Mutating an antibody Fv against isoleucine--tRNA ligase

The starting design was a 224-residue antibody Fv whose binding loops sat against helices and an adjoining loop of an isoleucine--tRNA ligase from a marine sediment metagenome. The target sequence may be just one domain of the enzyme. All structures and binding effects here were computed, not measured.

Target: MPGYVVSSEGNYAVAVPTEISPELASEGMAREIVHRLQIMRRSAGFDIADYIVTYYQGEAYVRQVMEEFADYIKQETLSKELVEGVPEEDVFTESHKLGGYDILLGVRKGAVY

Starting design: VH: EVKLVESEGGLVQPGSSMKFSCTASGFTFSDYDMAWVRQVPGKGLEWVANINPNGSKKDYLDSLKSRFIISRDNAKNILYLQMSSLKSEDTATYYCAREDYPYPMDYWGQGTTLTVSS VL: DIVMTQSQKFMSTSVGDRVSVTCKASQNIKNFLAWYQQKPGQSPKALIYSASRRLSGVPDRFTGSGSGTDFTLTINNVQSEDLAYFCQQLGSTMYTFGGGTKLEIK

In silico complex, binder last:
Amino acid sequence: MPGYVVSSEGNYAVAVPTEISPELASEGMAREIVHRLQIMRRSAGFDIADYIVTYYQGEAYVRQVMEEFADYIKQETLSKELVEGVPEEDVFTESHKLGGYDILLGVRKGAVY
Amino acid sequence: EVKLVESEGGLVQPGSSMKFSCTASGFTFSDYDMAWVRQVPGKGLEWVANINPNGSKKDYLDSLKSRFIISRDNAKNILYLQMSSLKSEDTATYYCAREDYPYPMDYWGQGTTLTVSS
Amino acid sequence: DIVMTQSQKFMSTSVGDRVSVTCKASQNIKNFLAWYQQKPGQSPKALIYSASRRLSGVPDRFTGSGSGTDFTLTINNVQSEDLAYFCQQLGSTMYTFGGGTKLEIK
């Protein structure tokens, strides 16, 4: 089976996945992005219940993940918007490298409007 | 597999100092907030301290700020708790835990026991 | 400071029963509450976050409910002896735990 490693002990064998499908890799990337955003919210001193605006910038793959998992990311991070682009200077930002892709993330407290 | 292993506990006298370590494996340690939580036998849990990924922010239970210091060595994947001026009320099992803010602590060590007795 | 109160320290029950464990916060904490299970001699294990959302791998016989100040963990089909359940307020600067509720299986 492609993407699996077979291990045998005694009278049975166990298959364990060795590579991640494109769908699982994108889902994993979205979870990592959520994780980074949550740390950023805490580091910026936001209250656990504060709604935010999230900024992101990266290659096309990063854009694709942010679009595909937008509802998930917004719900988990209490983001009212996910905005592509470099944020203004007074926004808390961090640069990360996830899965070989450079990603700029930003968070600020804000009104939904 | 995420794994957290605390150093051996001990029996010490009041006024002593002691340092616990917690060795982490199975995850990128430098990406996570970490915490110490303690539990008096047969009683509830008490959050002791936490530290952010790069070690620049540390928070403590107010009553412990003057005596306890949390720190981390990201090159060695070790979390520390330095305890000084120990009192009998510090007797507890101490757990190393991985934070997943704002979610609950998802991985805990097996705990290490400090007994402070004359 | 927020105080988390679990008014029943012990609850008697039997295997297969449905049990409700309660937790009260001294202030409105919205849905920022977690539930943990602790077996004798073991470290705590998280079950529920955001008052009602199960963590991955947690059986659906565990159900969290409530918001504001009053929270309930409902356990269907009780299966183990001497388990403890405790709640935790989730916050930005401080974590507080309830005193815990131990199930005593008859």
């Amino acid at each position: 089976m492609p993407g699996y490693v077979v291990s045998s002990e005694g009278n049975y064998a166990v298959a364990v996945p060795t590579e991640i499908s494109p769908e699982l890799a994108s889902e994993g990337m979205a979870r990592e992005i959520v994780h980074r955003l949550q740390i950023m919210r805490r580091s910026a001193g936001f209250d656990i219940a504060d709604y935010i605006v999230t900024y992101y910038q990266g290659e096309a793959y990063v854009r694709q993940v942010m679009e595909e998992f937008a509802d998930y990311i917004k719900q988990e991070t209490l983001s009212k918007e996910l905005v592509e682009g470099v944020p203004e200077e007074d926004v808390f930002t961090e640069s990360h490298k996830l899965g070989g892709y450079d990603i700029l993330l930003g968070v600020r407290k804000g009104a939904v409007y | 597999e995420v794994k957290l292993v605390e150093s051996e506990g001990g029996l010490v006298q009041p006024g002593s100092s002691m340092k616990f370590s917690c060795t982490a494996s199975g995850f990128t340690f430098s990406d996570y907030d970490m915490a110490w939580v303690r539990q008096v036998p047969g009683k509830g849990l008490e959050w002791v301290a936490n530290i952010n990924p790069n070690g620049s922010k540390k928070d403590y239970l107010d009553s412990l700020k003057s005596r306890f210091i949390i720190s981390r060595d990201n090159a060695k994947n070790i979390l520390y708790l330095q305890m000084s001026s120990l009192k009998s009320e510090d007797t507890a099992t101490y757990y190393c835990a991985r934070e997943d803010y704002p979610y609950p602590m998802d991985y805990w060590g097996q705990g290490t026991t400090l007994t402070v007795s004359s | 400071d927020i105080v988390m109160t679990q008014s029943q320290k012990f609850m008697s029950t039997s295997v297969g029963d449905r049990v409700s464990v309660t937790c009260k916060a001294s202030q409105n904490i919205k849905n920022f509450l977690a539930w943990y299970q602790q077996k004798p001699g073991q470290s705590p294990k998280a079950l529920i976050y955001s008052a009602s959302r199960r963590l991955s791998g947690v059986p659906d016989r565990f159900t969290g409910s409530g918001s504001g100040t009053d929270f309930t963990l409902t356990i269907n089909n009780v299966q183990s002896e001497d388990l403890a359940y405790f709640c935790q307020q989730l916050g930005s600067t401080m974590y507080t735990f309830g005193g815990g509720t131990k199930l005593e299986i008859k």

Binder residues are marked HC (heavy chain) or LC (light chain) and numbered sequentially along each chain, not by an antibody scheme. At the start, HC Asp33 and HC Glu99 both formed salt bridges with target Arg42. HC Tyr101 and HC Pro102 lay against target Gln38 and Ile48, and LC Phe32 covered target Ile48 and Ala49. Further salt bridges joined HC Asp31 to target Arg36 and LC Arg53 to target Glu76.

Given arginine in place of LC Leu90 and phenylalanine in place of LC Ser92, the mutant was expected to fall short of the starting design in binding the target. Both original CDR-L3 residues had grazed target Ile48, and the serine also brushed target Arg42, Phe46 and Asp47. The mutant could not be placed reliably. The larger side chains may have crowded this loop, but their effects could not be separated.

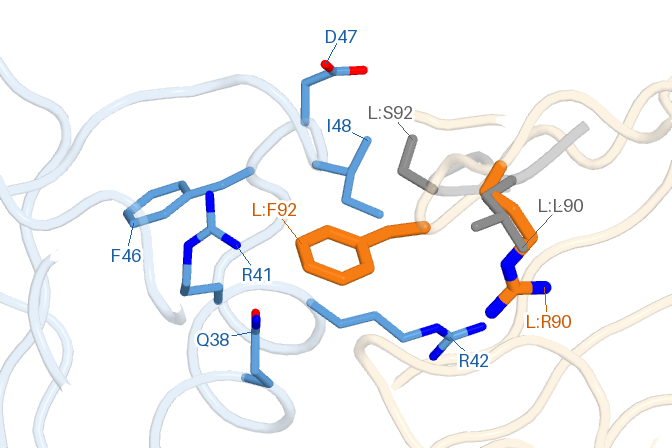
Phenylalanine in place of LC Ser92 and arginine in place of LC Leu90, with old side chains gray, new ones orange, and target residues including Arg42, Phe46 and Ile48 blue. These views use one predicted model apiece and draw its polar contacts as dashes; some don't hold up in repeat predictions, and the text doesn't count them.

Introducing tyrosine in place of HC Pro102 lowered the predicted affinity. The proline, in CDR-H3, had rested against target Gln38 and Ile48, and no dependable pose emerged with tyrosine. In these surroundings, the loop may have needed proline's compactness or rigidity.

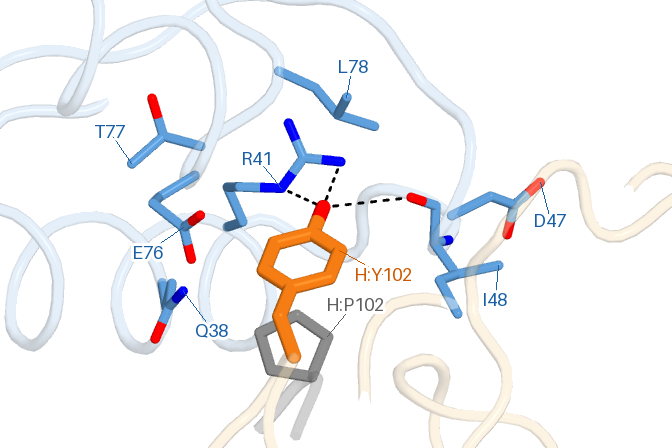
Tyrosine in place of HC Pro102, with target Gln38, Ile48, Glu76 and Leu78.

For valine in place of HC Pro53, predicted binding improved on the starting design. Both side chains touched target Ile39 from CDR-H2, so the contacts did not explain the gain. Valine may have fitted that hydrophobic neighbor better, or removing proline may have relaxed the backbone. This mutant became the running best.

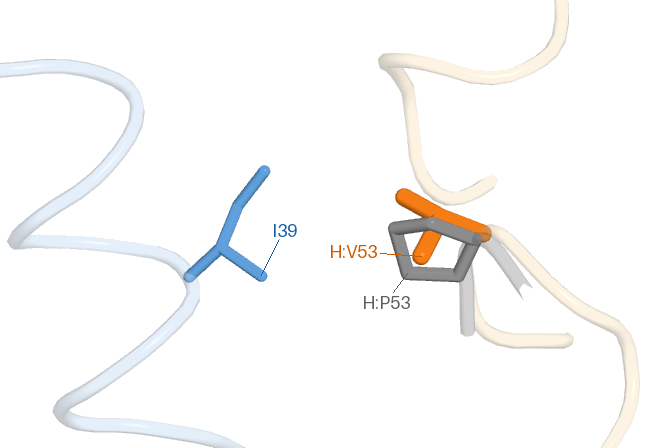
Valine in place of HC Pro53, beside target Ile39.

Tyrosine in place of both HC Pro102 and LC Phe32 was predicted to be a large setback. The proline and phenylalanine had shared the hydrophobic side chain of target Ile48, and with both replaced the binder's position was uncertain. What the added hydroxyl at LC position 32 did by itself remained unknown.

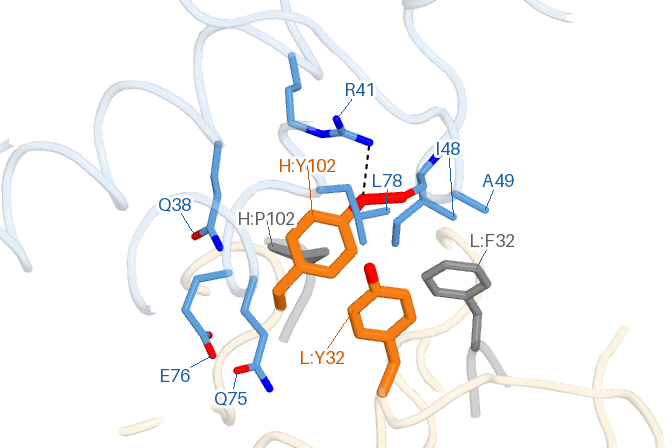
Tyrosine in place of HC Pro102 and LC Phe32, with target Gln38, Ile48, Ala49 and Leu78.

With tyrosine in place of HC Pro102 as the only mutation to the running best, computed binding came out far weaker. Again, no trustworthy arrangement replaced the proline's contacts with target Gln38 and Ile48. This mutation was therefore enough to cause a large loss in the HC Val53 design, even with the light chain intact.

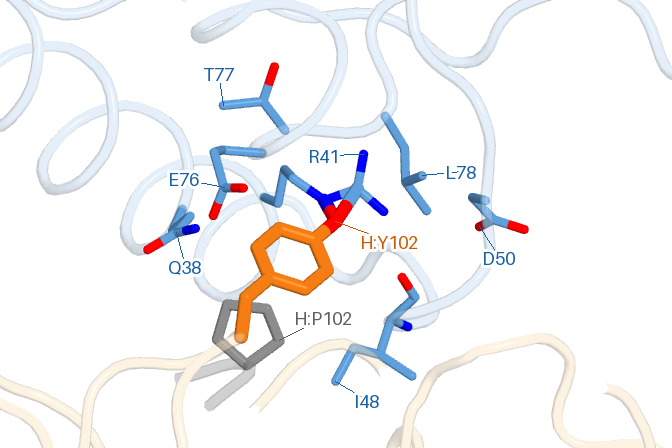
Tyrosine in place of HC Pro102, with target Gln38, Arg41, Ile48 and Glu76.

Arginine in place of HC Val53, with glutamine in place of LC Leu90, left predicted affinity about as it was. The arginine still lay against target Ile39, plausibly through its aliphatic stem, and the glutamine met target Ile48 more fully than leucine had. The pose shifted: HC Asp33 and HC Asn52 gained packing against target Arg42, and the asparagine hydrogen-bonded to target Ser43. Meanwhile HC Asp31 lost its bonds to target His35 and Arg36 but escaped the like charge of target Glu32. Gains and losses may have cancelled, and neither mutation was kept.

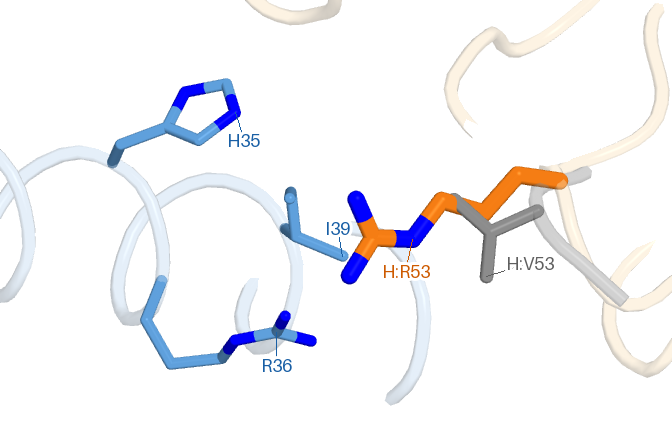
Arginine in place of HC Val53, with target His35, Arg36 and Ile39.

Given glutamine in place of HC Glu99, the mutant was expected to surpass the running best in binding by a wide margin. The glutamate had formed a salt bridge with target Arg42, whereas the neutral glutamine made no lasting target contact. Target Arg42 instead gained a salt bridge with HC Asp59 and packing from HC Asn52. HC Asp100 gained a hydrogen bond to target His35, although HC Tyr101 lost contact with target Gln38 and Ile48. The binder may have carried more acid near the arginine than it could use, so that removing one charge let the other groups settle. The mutation was carried forward alongside HC Val53.

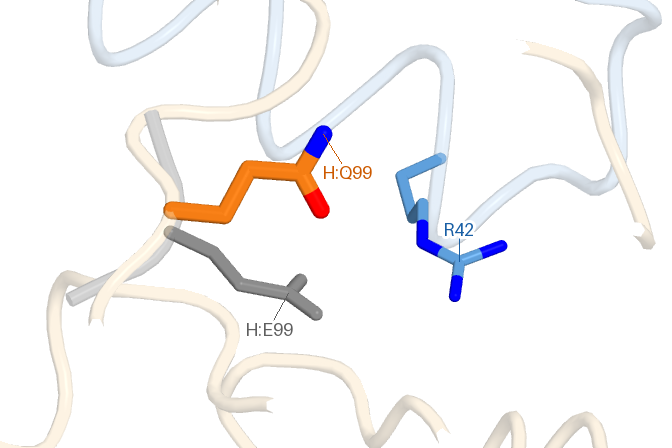
Glutamine in place of HC Glu99, with target Arg42.

Introducing tyrosine in place of both HC Asp59 and HC Pro102 raised the predicted affinity. HC Tyr59 traded the salt bridge for packing against target Arg42, a reasonable exchange because aromatic rings interact well with arginine's flat, charged end. HC Tyr102 kept the proline's contact with target Gln38, left target Ile48 and reached target Glu76 and Leu78. HC Tyr101 gained contact with target Gln38 and Arg41, and HC Asp100 settled against target His35. Losses included HC Asn52's contact with target Arg42 and HC Tyr103's hydrogen bond to target Gln38.

Tyrosine at HC position 102 had been costly before, so HC Gln99 or HC Tyr59 may have helped accommodate it, or the latter may have outweighed its cost. Neither tyrosine could be credited alone, and both entered the running best.

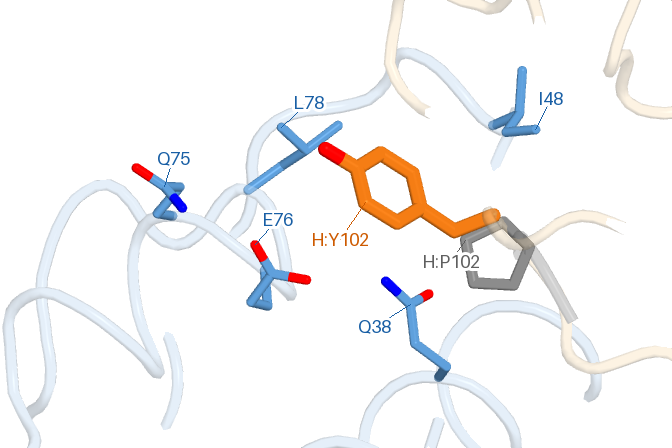
Tyrosine in place of HC Pro102, with the old binder laid onto the new pose near target Gln38, Ile48, Glu76 and Leu78.

For isoleucine in place of HC Asp31 and asparagine in place of HC Asp106, modelled binding deteriorated sharply. HC Asp31, in CDR-H1, had made a backbone hydrogen bond to target His35, a salt bridge with target Arg36 and contact with target Ile39. The isoleucine held none of these, the pose moved, and HC Tyr102 lost target Leu78. HC position 106 had no persistent target contact before or after, but its aspartate may have supported the shape of CDR-H3, so either mutation could have been responsible.

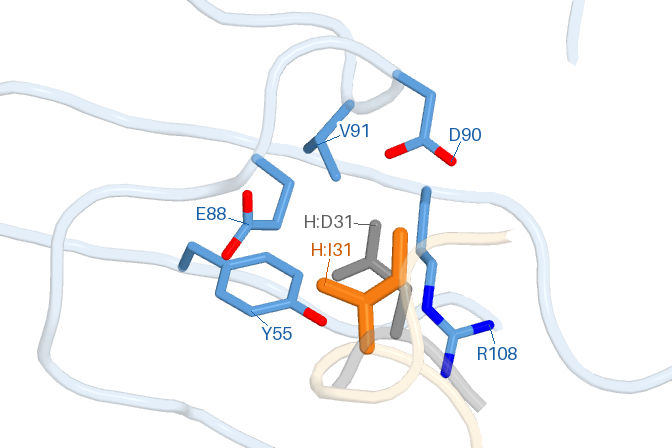
Isoleucine in place of HC Asp31, with the old binder laid onto the new pose and target Tyr55, Glu88, Asp90, Val91 and Arg108 drawn.

Asparagine in place of HC Tyr101 was likely a major setback for binding, according to the prediction. The tyrosine had touched target Gln38, Arg41, Arg42, Asp47 and Ile48 while hydrogen-bonding to the backbone of target Phe46 and Ile48. The mutant had no well-defined placement. Asparagine can form hydrogen bonds, but it was probably too short to reach that backbone or fill the ring's space.

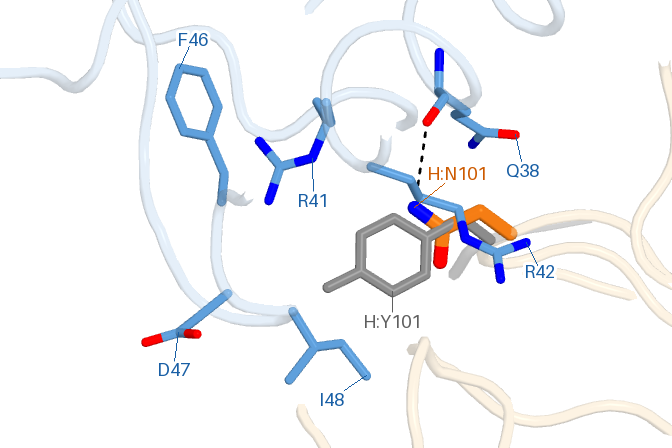
Asparagine in place of HC Tyr101, with target Gln38, Arg41, Arg42, Phe46, Asp47 and Ile48.

With valine in place of LC Phe32, computed binding came out weaker than for the running best. Valine kept this CDR-L1 position's contacts with target Ile48 and Ala49 but no longer reached target Leu78. HC Tyr102 exchanged target Glu76 for target Ile48, HC Asp100 lost its packing against target His35, and LC Tyr95 lost its hydrogen bond to target Arg42. This hydrophobic patch seemed to need the reach of a larger side chain.

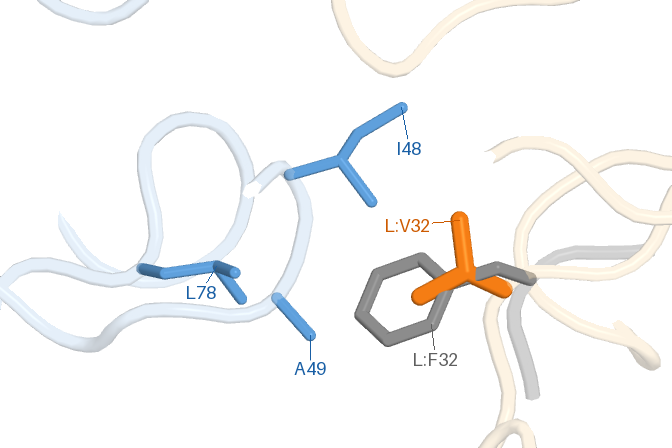
Valine in place of LC Phe32, with target Ile48, Ala49 and Leu78.

Glutamine in place of HC Asp31 left predicted affinity essentially as it was. The backbone hydrogen bond to target His35 survived, while the salt bridge with target Arg36 and the contact with target Ile39 disappeared. Those two contacts thus appeared dispensable, and their loss alone probably did not explain the earlier drop with isoleucine here. The running best kept its aspartate.

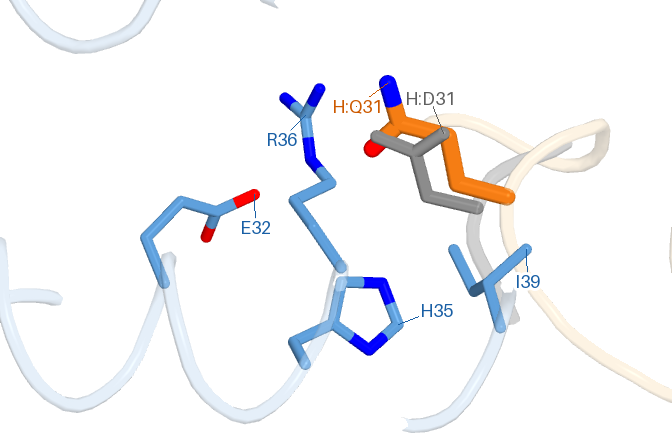
Glutamine in place of HC Asp31, with target Glu32, His35, Arg36 and Ile39.

Given lysine in place of LC Arg53, the mutant was expected to roughly equal the running best in binding. Like the arginine, this CDR-L2 lysine lay along target Gln75 and formed a salt bridge with target Glu76. Either long, positive side chain seemed to serve, and the arginine stayed.

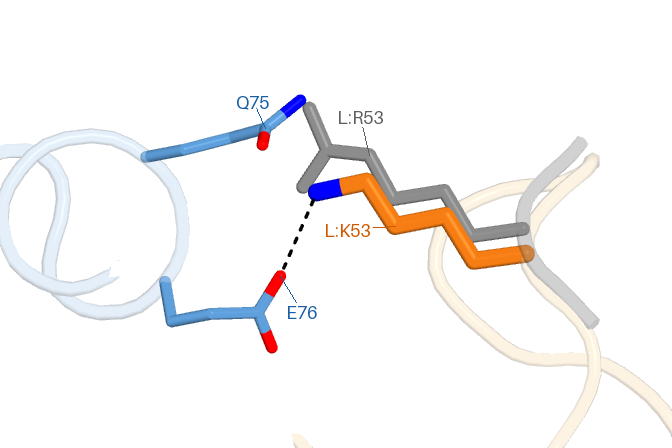
Lysine in place of LC Arg53, with target Gln75 and Glu76.

Introducing leucine in place of LC Ser92 greatly lowered the predicted affinity. The serine had made a backbone hydrogen bond to target Arg42 and another hydrogen bond to the backbone of target Ile48. No convincing complex emerged with leucine, which is bulkier and lacks a hydroxyl. A need for a small polar residue here would also fit the earlier loss with the pair that included phenylalanine.

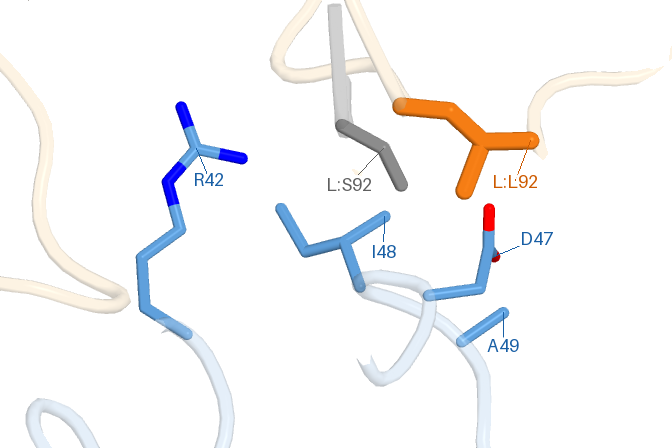
Leucine in place of LC Ser92, with the mutant laid onto the earlier design's pose near target Arg42, Asp47, Ile48 and Ala49.

For isoleucine in place of HC Tyr103, predicted binding deteriorated steeply relative to the running best. The tyrosine had leaned on target Val34 and hydrogen-bonded to target Glu76, whereas the mutant's pose was unresolved. Isoleucine preserves hydrophobic character but has neither the length nor the hydroxyl, so it probably could not bridge the two.

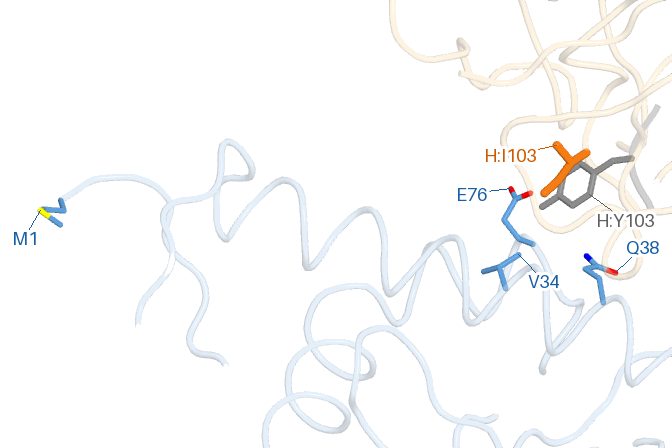
Isoleucine in place of HC Tyr103, with target Val34, Gln38 and Glu76.

Leucine in place of HC Tyr107, together with glutamine in place of LC Leu90, was predicted to be a severe setback. The tyrosine had made no stable target contact and the original leucine only skimmed target Ile48, yet the mutant could not be positioned with confidence. The contacts did not explain this. Since LC Gln90 had been tolerated in another combination, HC Tyr107 may have been supporting the base of CDR-H3, though no mutant isolated it.

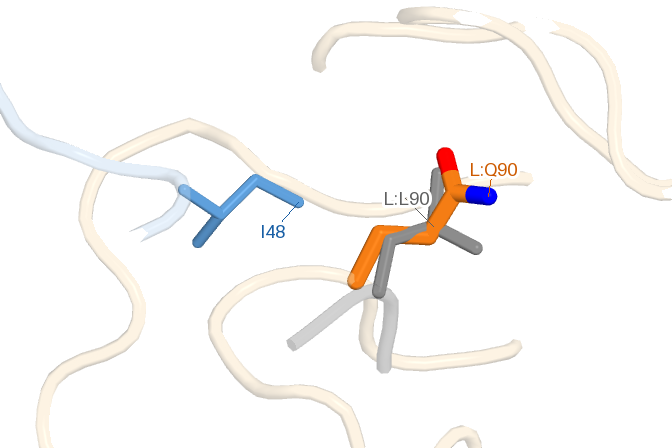
Glutamine in place of LC Leu90, with the mutant laid onto the earlier design's pose beside target Ile48.

With arginine in place of HC Asp31 and glutamate in place of HC Tyr101, computed binding came out far weaker than for the running best. There was no reliable pose from which to read new contacts. The arginine put a positive charge where aspartate had paired with target Arg36, and the glutamate replaced a well-packed ring with an acid near target Asp47. Either could have been repelled, and losing the ring had already proved costly with asparagine.

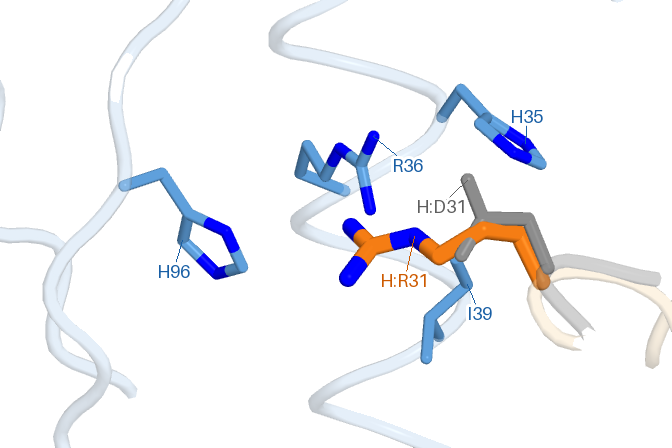
Arginine in place of HC Asp31, with the mutant laid onto the earlier design's pose near target His35, Arg36 and Ile39.

Serine in place of both HC Asp31 and HC Tyr32 greatly weakened predicted affinity. Both original residues had engaged target His35, the aspartate by a backbone hydrogen bond and the tyrosine by packing, and the mutant found no clear seat on the target. Because glutamine had been tolerated at HC position 31, the missing ring was the more plausible cause, but neither serine was tried alone.

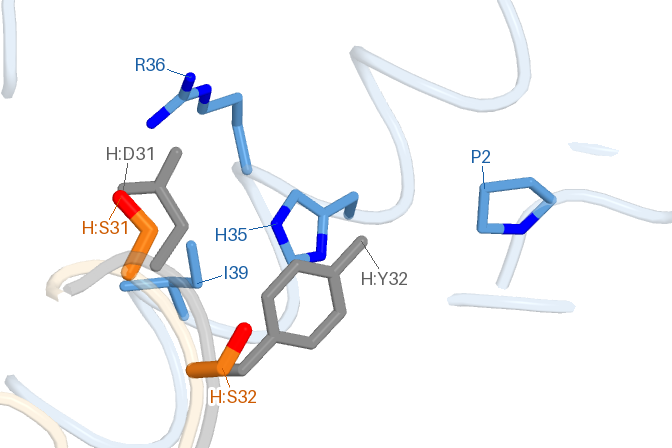
Serine in place of HC Asp31 and HC Tyr32, with target His35, Arg36 and Ile39.

The best design overall carried valine in place of HC Pro53, tyrosine in place of HC Asp59, glutamine in place of HC Glu99 and tyrosine in place of HC Pro102, with the light chain unchanged. It was predicted to bind far better than the starting design, and its interface was modelled with confidence.

Final design: VH: EVKLVESEGGLVQPGSSMKFSCTASGFTFSDYDMAWVRQVPGKGLEWVANINVNGSKKYYLDSLKSRFIISRDNAKNILYLQMSSLKSEDTATYYCARQDYYYPMDYWGQGTTLTVSS VL: DIVMTQSQKFMSTSVGDRVSVTCKASQNIKNFLAWYQQKPGQSPKALIYSASRRLSGVPDRFTGSGSGTDFTLTINNVQSEDLAYFCQQLGSTMYTFGGGTKLEIK

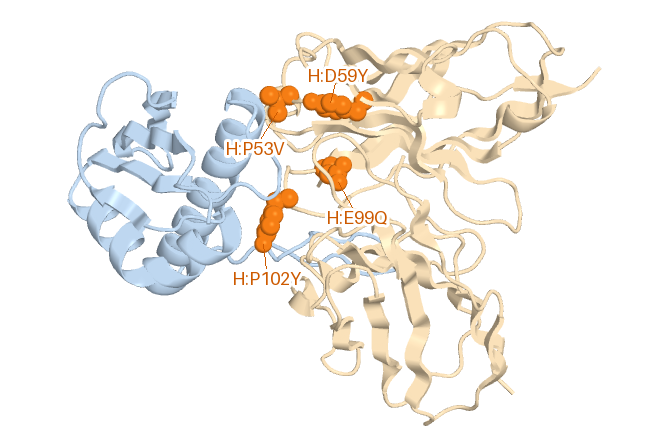
The whole final complex, with the target pale blue, the binder pale orange and the side chains that differ from the start as orange spheres.

Against this target, the predictions favored an aromatic core with well-placed hydroxyls. They preferred tyrosine at HC 101, between the target helix and the backbone of target Phe46 and Ile48, and tyrosine at HC 103, spanning target Val34 and Glu76. They also preferred a large ring at LC 32, over target Ile48, Ala49 and Leu78, and a small hydrogen-bonding serine at LC 92. Near target Arg42 they favored neutral glutamine at HC 99, with HC Asp33 still supplying a salt bridge, and beside target Ile39 they favored valine over proline at HC 53. Tyrosines at HC 59 and HC 102 helped as a pair once HC Gln99 was present.

Elsewhere there was some freedom, with arginine or lysine serving at LC 53 and aspartate or glutamine at HC 31. The predictions argued against shrinking the core aromatics, adding hydrophobic bulk at LC 92, or placing tyrosine at HC 102 while HC Glu99 and HC Asp59 remained. On the weaker evidence of paired mutations, they also favored leaving HC Tyr32, HC Asp106 and HC Tyr107 alone.